The binder covers a stretch of loops, rich in aromatic side chains and edged with charged ones, on a permuted papain-like amidase of the YaeF/YiiX (C92) family from Paenibacillaceae. The target may be just one domain of the enzyme. All structures and binding effects here come from computation, not measurement, and may be mistaken.

Target sequence: MAKYPGTAIEMKAGDVLYSKKSLSTYFVGHVAIVGKSLNVYHAYPYGPGRTEGIDTYVASFANGDTISILRRGDGGTEAGVWAKNHINDIEKYYFNMDLDNVKLNYCSKFVWQAYIYAYNIDISDRNLTLKSRATHIYPDQIRDSSKLSLQGSIKVKK

Starting binder sequence: MSFRRRINELKEFIRFILQNASDMIDFLSKKTKGKDKKTLKLIRKIVEKLMKRLEKSTDEEELEIMLEKPNKMMEILMKMMMELKKKKQ

A model of the two together, with the target as the first chain:
Amino acid sequence: MAKYPGTAIEMKAGDVLYSKKSLSTYFVGHVAIVGKSLNVYHAYPYGPGRTEGIDTYVASFANGDTISILRRGDGGTEAGVWAKNHINDIEKYYFNMDLDNVKLNYCSKFVWQAYIYAYNIDISDRNLTLKSRATHIYPDQIRDSSKLSLQGSIKVKK
Amino acid sequence: MSFRRRINELKEFIRFILQNASDMIDFLSKKTKGKDKKTLKLIRKIVEKLMKRLEKSTDEEELEIMLEKPNKMMEILMKMMMELKKKKQ
């Protein structure tokens, strides 16, 4: 079974990778989601959504950065599948209040969408739906989700 | 969601984006020269103007329209950050 680099933690579909505000996360913070093939899917600045292997994802961070591994206890395979199936629907990285817009997306909204579409679960713990208006998803809200448990962290070493 | 709560949510989101832009400007200003530094000074002035306008606004439509400039500024700043990262490799 594949493990996250530098850890004893098995990689599982639906895992959410969280990183705090830093130079590596453009002072915004970042989240990504792991799919069934163990690729990492995320809305990333400069163009459409990004698909990459875990080693490539980790390589985009600086020495000393951490990546937290969050996991849903009841499983996350369907969220990971959703993410794979929709990563190429992302056309532009864009901050907006439209929770159902996949084409104009940002890192935390895309991961939130994976869980709402797959399981009808609001991982921001705010009773939001796709029809909720005038709201947004922050990476820290996903980090603090009651529906995800911290498994550990990758400590980036270069 | 109540009208007042929606306004506060919109303002918080815009403030978040503007604050992140300011952090990027602070970092990039120390690392850039010439044309890019002039661009950063221009963007900082726009951020300051938008922050003042944001704090005074009580209009949901104005706040939704206001998102366009912060998104454009973030795109420029993120592009500069990416170019800087490539040079260090």
């Amino acid at each position: 079974m594949a493990k996250y680099p530098g850890t004893a933690i098995e990689m599982k579909a639906g895992d959410v990778l969280y990183s705090k505000k830093s130079l590596s996360t453009y002072f915004v913070g970042h989240v990504a989601i792991v799919g069934k093939s163990l690729n990492v899917y995320h809305a990333y600045p400069y163009g459409p959504g990004r698909t990459e292997g875990i080693d490539t994802y980790v390589a985009s961070f600086a020495n000393g950065d951490t990546i937290s591994i969050l996991r849903r206890g009841d499983g996350g395979t369907e969220a990971g599948v959703w993410a794979k199936n929709h990563i190429n629907d992302i056309e532009k990285y864009y901050f907006n209040m439209d929770l159902d817009n996949v084409k104009l997306n940002y890192c935390s909204k895309f991961v939130w969408q994976a869980y709402i579409y797959a399981y009808n679960i609001d991982i921001s713990d705010r009773n939001l739906t796709l029809k909720s208006r005038a709201t947004h998803i922050y990476p820290d809200q996903i980090r603090d989700s009651s529906k995800l448990s911290l498994q550990g962290s990758i400590k980036v070493k270069k | 969601m109540s009208f007042r709560r929606r306004i506060n949510e919109l303002k918080e989101f815009i403030r978040f984006i503007l604050q992140n832009a300011s952090d990027m400007i602070d970092f990039l200003s120390k690392k850039t020269k010439g044309k890019d530094k002039k661009t950063l000074k221009l963007i900082r002035k726009i951020v300051e103007k938008l922050m003042k306008r944001l704090e005074k606004s009580t209009d949901e439509e104005e706040l939704e329209i206001m998102l366009e400039k912060p998104n454009k500024m973030m795109e420029i700043l993120m592009k500069m950050m990416m170019e800087l990262k490539k040079k260090k490799q």

This 89-residue minibinder meets the target with its first and third helices. Each design changes the working design, the best so far, and is compared with it. Changes always refer to binder residues.

Met24Gln/Met74Pro is predicted to bind more weakly. In the first helix, Gln24 keeps methionine's packing on target Tyr26 and Phe27 and adds a hydrogen bond to the Tyr26 backbone. In the third, Pro74 still touches target Phe95, but binder Met78 no longer does, and binder Glu9 loses its salt bridge to target Arg126. Proline may distort the helix, though either change could be responsible.

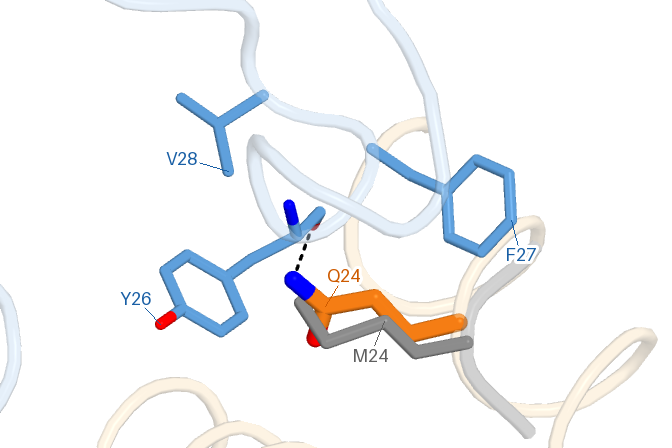
Met24Gln beside target Tyr26, Phe27 and Val28, with the old side chain gray, the new one orange and target residues blue. These views use one predicted model apiece and draw its polar contacts as dashes; the description keeps to bonds found in a majority of the models.

With Asn71Gln, predicted affinity falls. Both amides pack from the third helix against target Tyr94 and Phe95 and hydrogen-bond to the Phe95 backbone. However, binder Phe13 loses contact with target Asn96 and Tyr106, so accommodating the longer side chain may shift the neighboring helix.

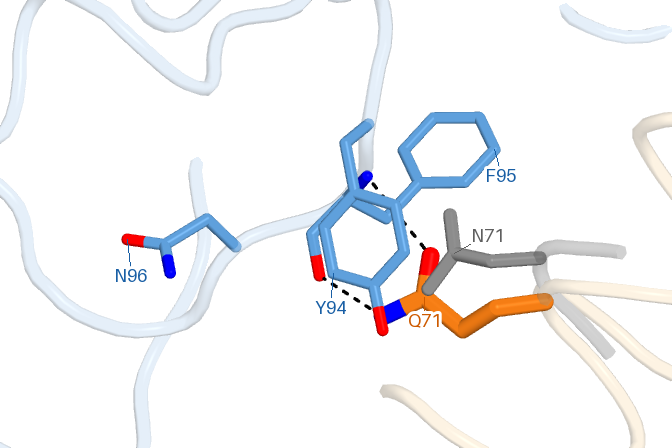
Asn71Gln with target Tyr94, Phe95 and Asn96.

Met24Trp/Lys85Val is predicted to bind far more weakly. The model cannot place this binder with confidence, so there are no new contacts to read. Tryptophan may be too bulky where methionine lay against target Tyr26 and Phe27, and valine cannot make the hydrogen bond from Lys85, late in the third helix, to the backbone of target Ser60.

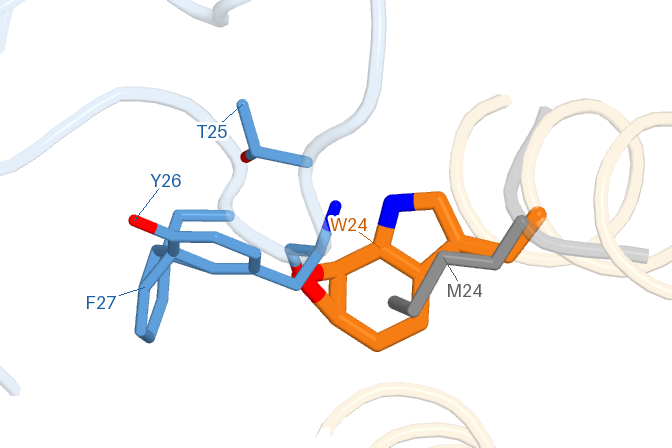
Met24Trp near target Thr25, Tyr26 and Phe27.

Asn71Gly/Glu75Pro also brings a large fall in predicted affinity, again without a reliable bound structure. Glycine removes the side chain that held target Tyr94 and Phe95, while Glu75 had only grazed target Tyr46 and Lys92. Glycine and proline both destabilize helices, and placing them a turn apart plausibly disrupts the third.

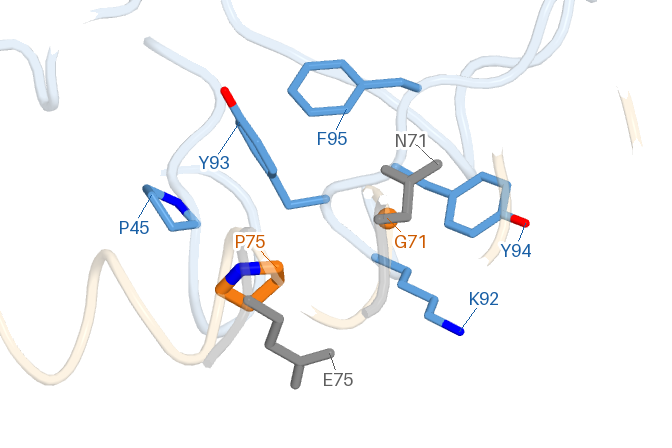
Asn71Gly/Glu75Pro with target Pro45, Lys92, Tyr93, Tyr94 and Phe95.

Met81Leu leaves predicted affinity about the same. Leucine packs from the third helix on target Leu23, Tyr26 and Phe27 just as methionine did, while target Val28 trades contact with binder Phe16 for binder Met78. Either medium-sized hydrophobic side chain seems to suit this patch, and Met81 stays.

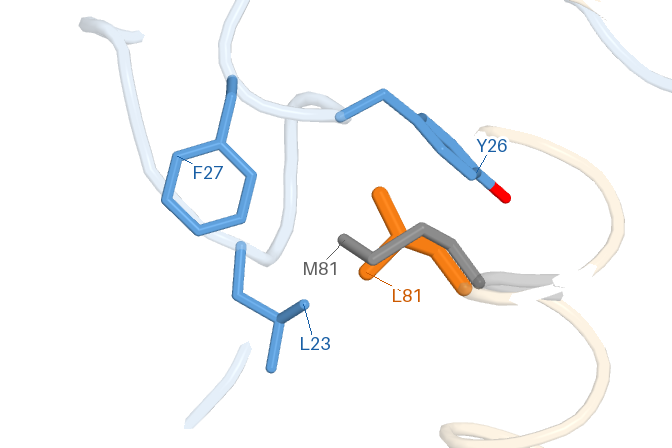
Met81Leu against target Leu23, Tyr26 and Phe27.

Glu9Phe/Leu10Gly, early in the first helix, makes little difference to predicted binding. Glu9 had a salt bridge to target Arg126 and a hydrogen bond to Thr135, and Leu10 packed on target Met97 and Ala134. Their replacements merely brush the surface. The contacts do not explain why these losses cost so little, and the pair is not kept.

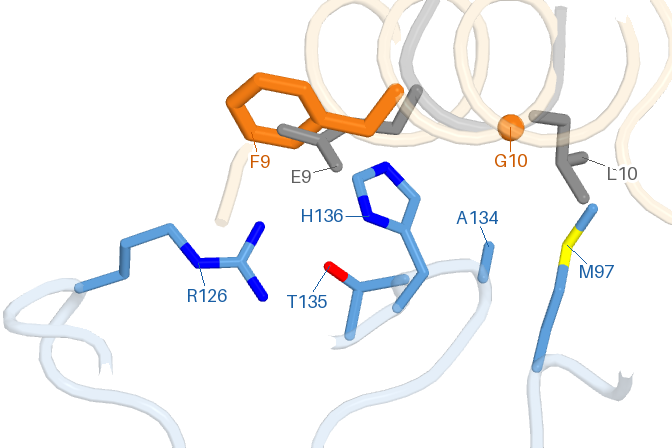
Glu9Phe/Leu10Gly with target Met97, Arg126, Ala134, Thr135 and His136.

Asn20His/Glu60Arg is predicted to bind more weakly. In the first helix, His20 gives up asparagine's hydrogen bond to target Lys21 for one to the Phe27 backbone, and packs on target Lys21, Phe27 and Val28. Binder position 60, in the third helix, hardly reaches the target either way. Binder Glu9 loses its bonds to target Arg126 and Thr135, and binder Met24 leaves target Phe27, perhaps displaced by the histidine ring.

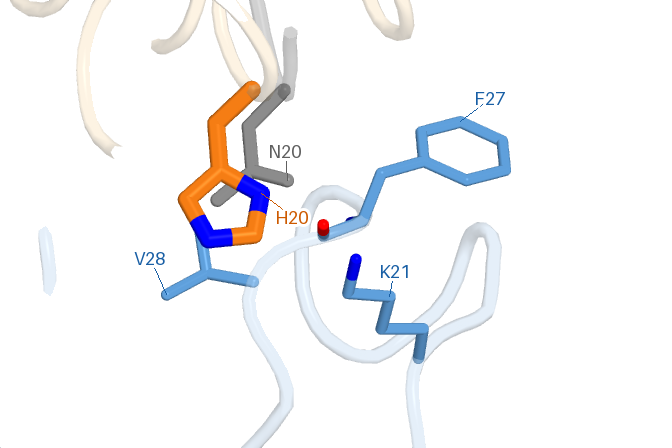
Asn20His with target Lys21, Phe27 and Val28.

Predicted affinity falls with Glu9Arg/Glu75Asp. Arg9 loses glutamate's bonds and puts a positive charge near target Arg126, while Asp75 gains a backbone hydrogen bond with target Tyr46. Since the design with Phe9 lost the same bonds without harm, charge repulsion is a likelier cause than their absence, though Asp75 may contribute.

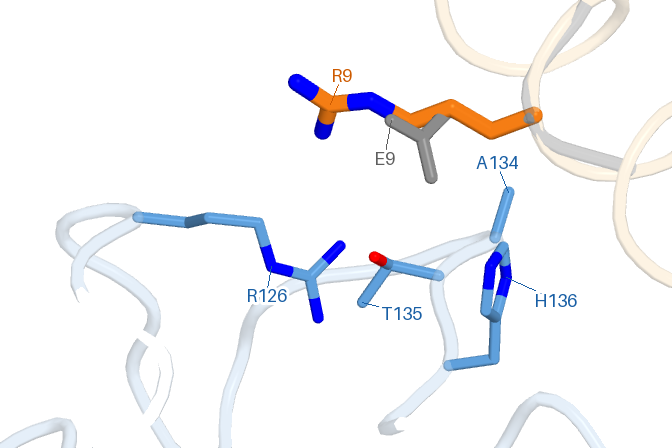
Glu9Arg near target Arg126, Ala134, Thr135 and His136.

Phe13His is predicted to bind more weakly. From the first helix, Phe13 nestles among target Phe95, Asn96, Met97, Tyr106, His136 and Tyr138. Histidine adds a hydrogen bond to the Phe95 backbone but packs only on Phe95, Met97 and His136, and binder Glu9 loses its salt bridge. A smaller, polar ring apparently fills this largely hydrophobic pocket less well.

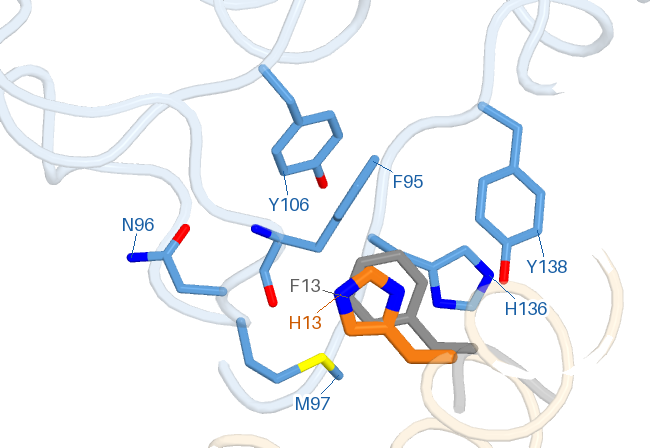
Phe13His among target Phe95, Asn96, Met97, Tyr106, His136 and Tyr138.

Predicted affinity holds steady with Lys79Met, which is not adopted. Methionine keeps lysine's packing from the third helix on target Tyr46 but loses a backbone hydrogen bond to it. The nonpolar length of the side chain probably matters more here than its charge.

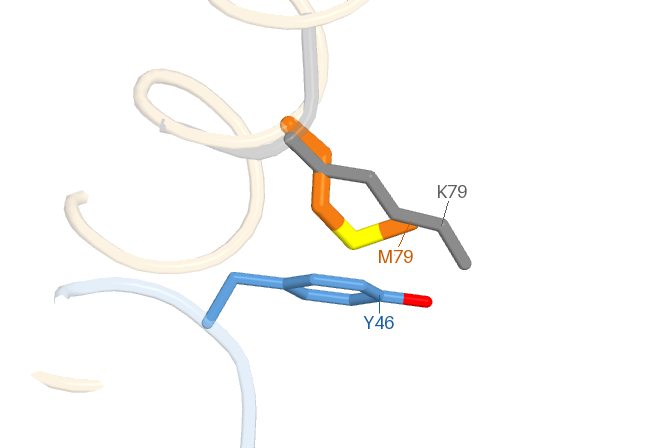
Lys79Met beside target Tyr46.

Phe13Tyr lowers predicted affinity. Only a hydroxyl is added, yet the model no longer settles on a trustworthy pose. The pocket around target Phe95, Met97 and Tyr106 may have neither room nor a bonding partner for it.

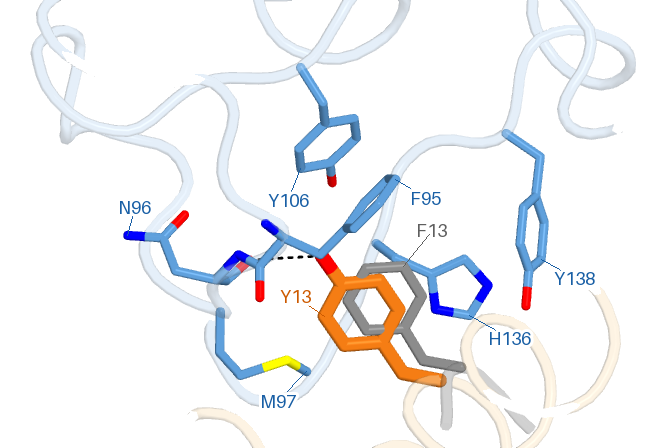
Phe13Tyr with target Phe95, Asn96, Met97, Tyr106, His136 and Tyr138.

Glu12Ser is predicted to bind more tightly and becomes the working design. In the first helix, Glu12 reached target Tyr138 through a backbone hydrogen bond, whereas serine bonds to it with its own hydroxyl. A short polar side chain seems well matched to this close approach. The gain comes even though binder Met78 loses target Tyr93 and Phe95, and binder Lys85 its bond to target Ser60.

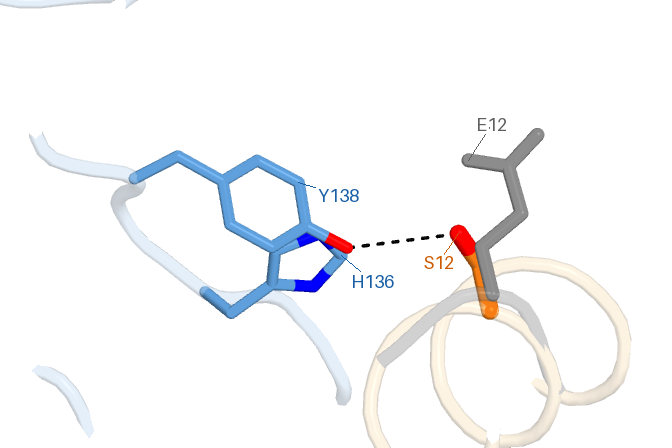
Glu12Ser near target His136 and Tyr138.

Glu75Asp/Lys79Ala is predicted to bind more weakly. Asp75 forms a salt bridge with target Lys92 but gives up the packing that Glu75 now has on target Tyr46. Ala79 still touches that ring, with less surface than lysine offered. Shortening both side chains may leave Tyr46 poorly covered, and aspartate also favors a helix less than glutamate does.

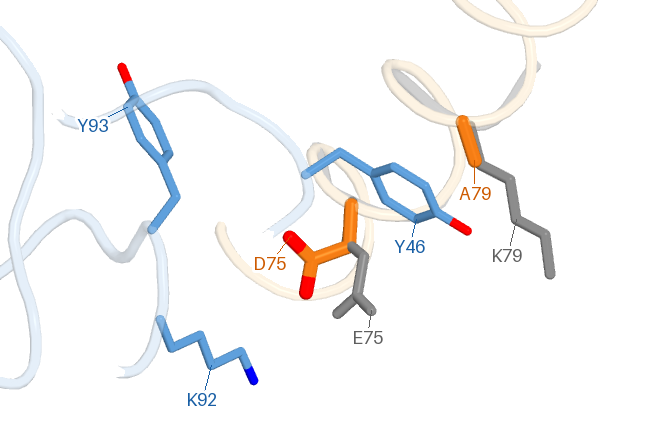
Glu75Asp/Lys79Ala with target Tyr46, Lys92 and Tyr93.

With Lys85Ile, predicted affinity falls. Lysine only skims target Ser24, Tyr26, Tyr44 and Ser60 in the working design, and isoleucine makes no lasting contact. So small a loss hardly explains the result, though a long polar side chain may suit this edge better than a branched hydrophobic one.

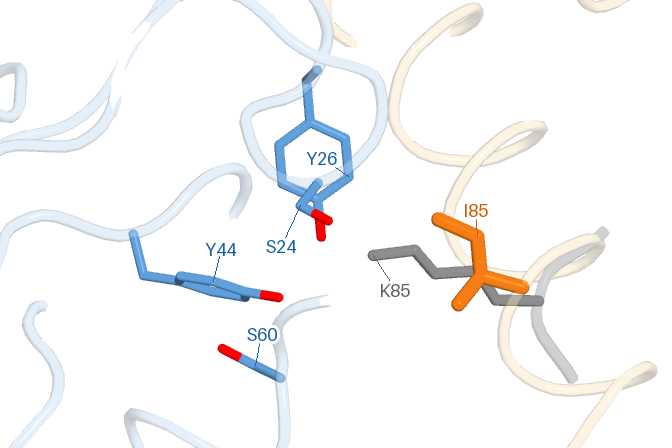
Lys85Ile near target Ser24, Tyr26, Tyr44 and Ser60.

Phe13Gln/Lys79Tyr is predicted to bind much more weakly. Gln13 hydrogen-bonds to target Thr135 and His136 but abandons Phe95, Asn96 and Tyr106, and binder Ser12 loses its bond to target Tyr138. Tyr79 packs on target Tyr46 and adds a backbone hydrogen bond. The earlier single changes at position 13 make the loss of phenylalanine the likelier cause, although Tyr79 is untested alone.

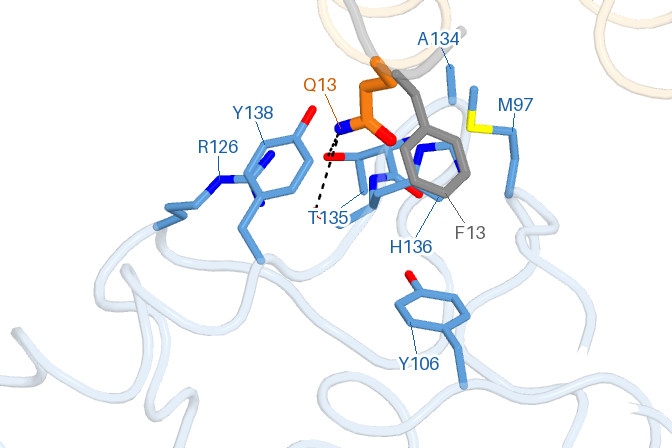
Phe13Gln with target Met97, Tyr106, Arg126, Ala134, Thr135, His136 and Tyr138.

Predicted affinity rises sharply with Asn20Ala/Met74Phe, and both changes join Ser12 in the working design. Where Met74 packed only on target Phe95, Phe74 reaches Val28, Pro45 and Tyr93 as well. Ala20 keeps contact with target Phe27 but gives up Val28 and the hydrogen bond to Lys21. Binder Asp23 loses its salt bridge to target Lys21, while binder Glu75 gains one to target Lys92. The ring plausibly fills a hydrophobic hollow, with alanine perhaps making room, but their contributions cannot be separated.

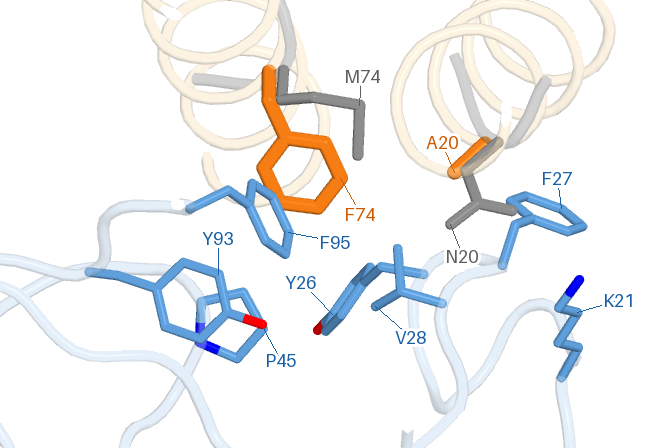
Asn20Ala/Met74Phe with target Lys21, Tyr26, Phe27, Val28, Pro45, Tyr93 and Phe95.

Met1Phe/Ser12Ala is predicted to bind more weakly. Binder position 1, on the loose amino terminus, has no stable target contact with either residue. Ala12 keeps a backbone hydrogen bond to target Tyr138 but loses the one made by serine's hydroxyl, and binder Glu9 drops a bond to target His136. The missing hydroxyl is the likelier cause, consistent with the earlier gain from serine.

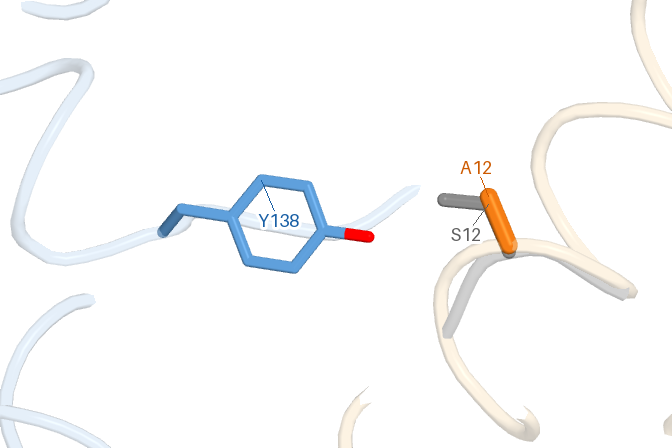
Ser12Ala beside target Tyr138.

Ala20Ile/Met24Ile leaves predicted affinity essentially unchanged and is not kept. Both isoleucines pack on target Phe27, as their predecessors did, and Ile20 also reaches Val28. Binder Asp23 regains its salt bridge to target Lys21, but binder Phe16 loses target Lys21 and Val28, and binder Leu67 loses target Met97. The gains and losses appear to cancel.

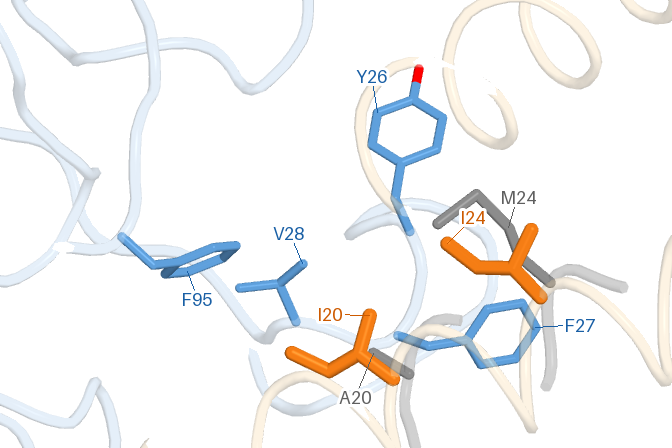
Ala20Ile/Met24Ile with target Tyr26, Phe27, Val28 and Phe95.

The best design overall is Glu12Ser/Asn20Ala/Met74Phe, which has a confidently modelled interface and is predicted to bind far more tightly than the starting binder.

Final binder sequence: MSFRRRINELKSFIRFILQAASDMIDFLSKKTKGKDKKTLKLIRKIVEKLMKRLEKSTDEEELEIMLEKPNKMFEILMKMMMELKKKKQ

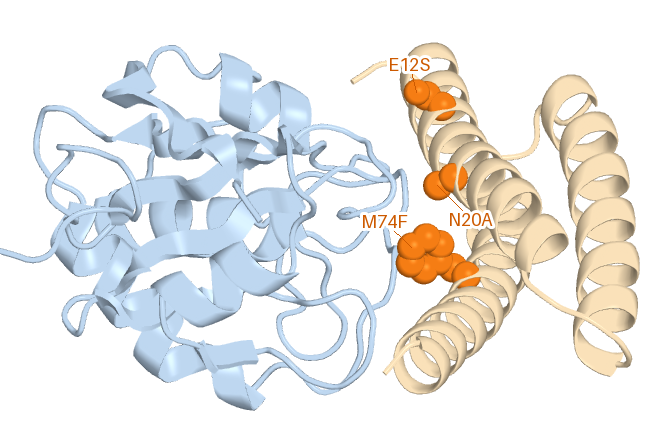
The final complex, with the target pale blue, the binder pale orange and side chains that differ from the start as orange spheres.

On this target, the predictions favor well-fitted hydrophobic rings on both sides of target Phe95. Binder position 13 needs phenylalanine in the pocket lined by target Phe95, Met97, Tyr106 and His136. Phenylalanine at binder position 74, reaching target Val28, Pro45 and Tyr93, does well when paired with alanine at 20. The favored polar contacts are short: binder Ser12 to target Tyr138 and binder Asn71 to the target Phe95 backbone.

Around these, the predictions accept small or medium hydrophobic residues at binder positions 20, 24 and 81, facing target Tyr26 and Phe27. They favor keeping long side chains at 75 and 79, near target Lys92 and Tyr46, and lysine at 85. They argue against histidine, tyrosine or glutamine at 13, and glutamine at 71. On the weaker evidence of paired changes, they also discourage arginine at 9, tryptophan at 24, aspartate at 75 and proline in the third helix. Throughout, a new hydrogen bond or salt bridge seldom makes up for lost packing.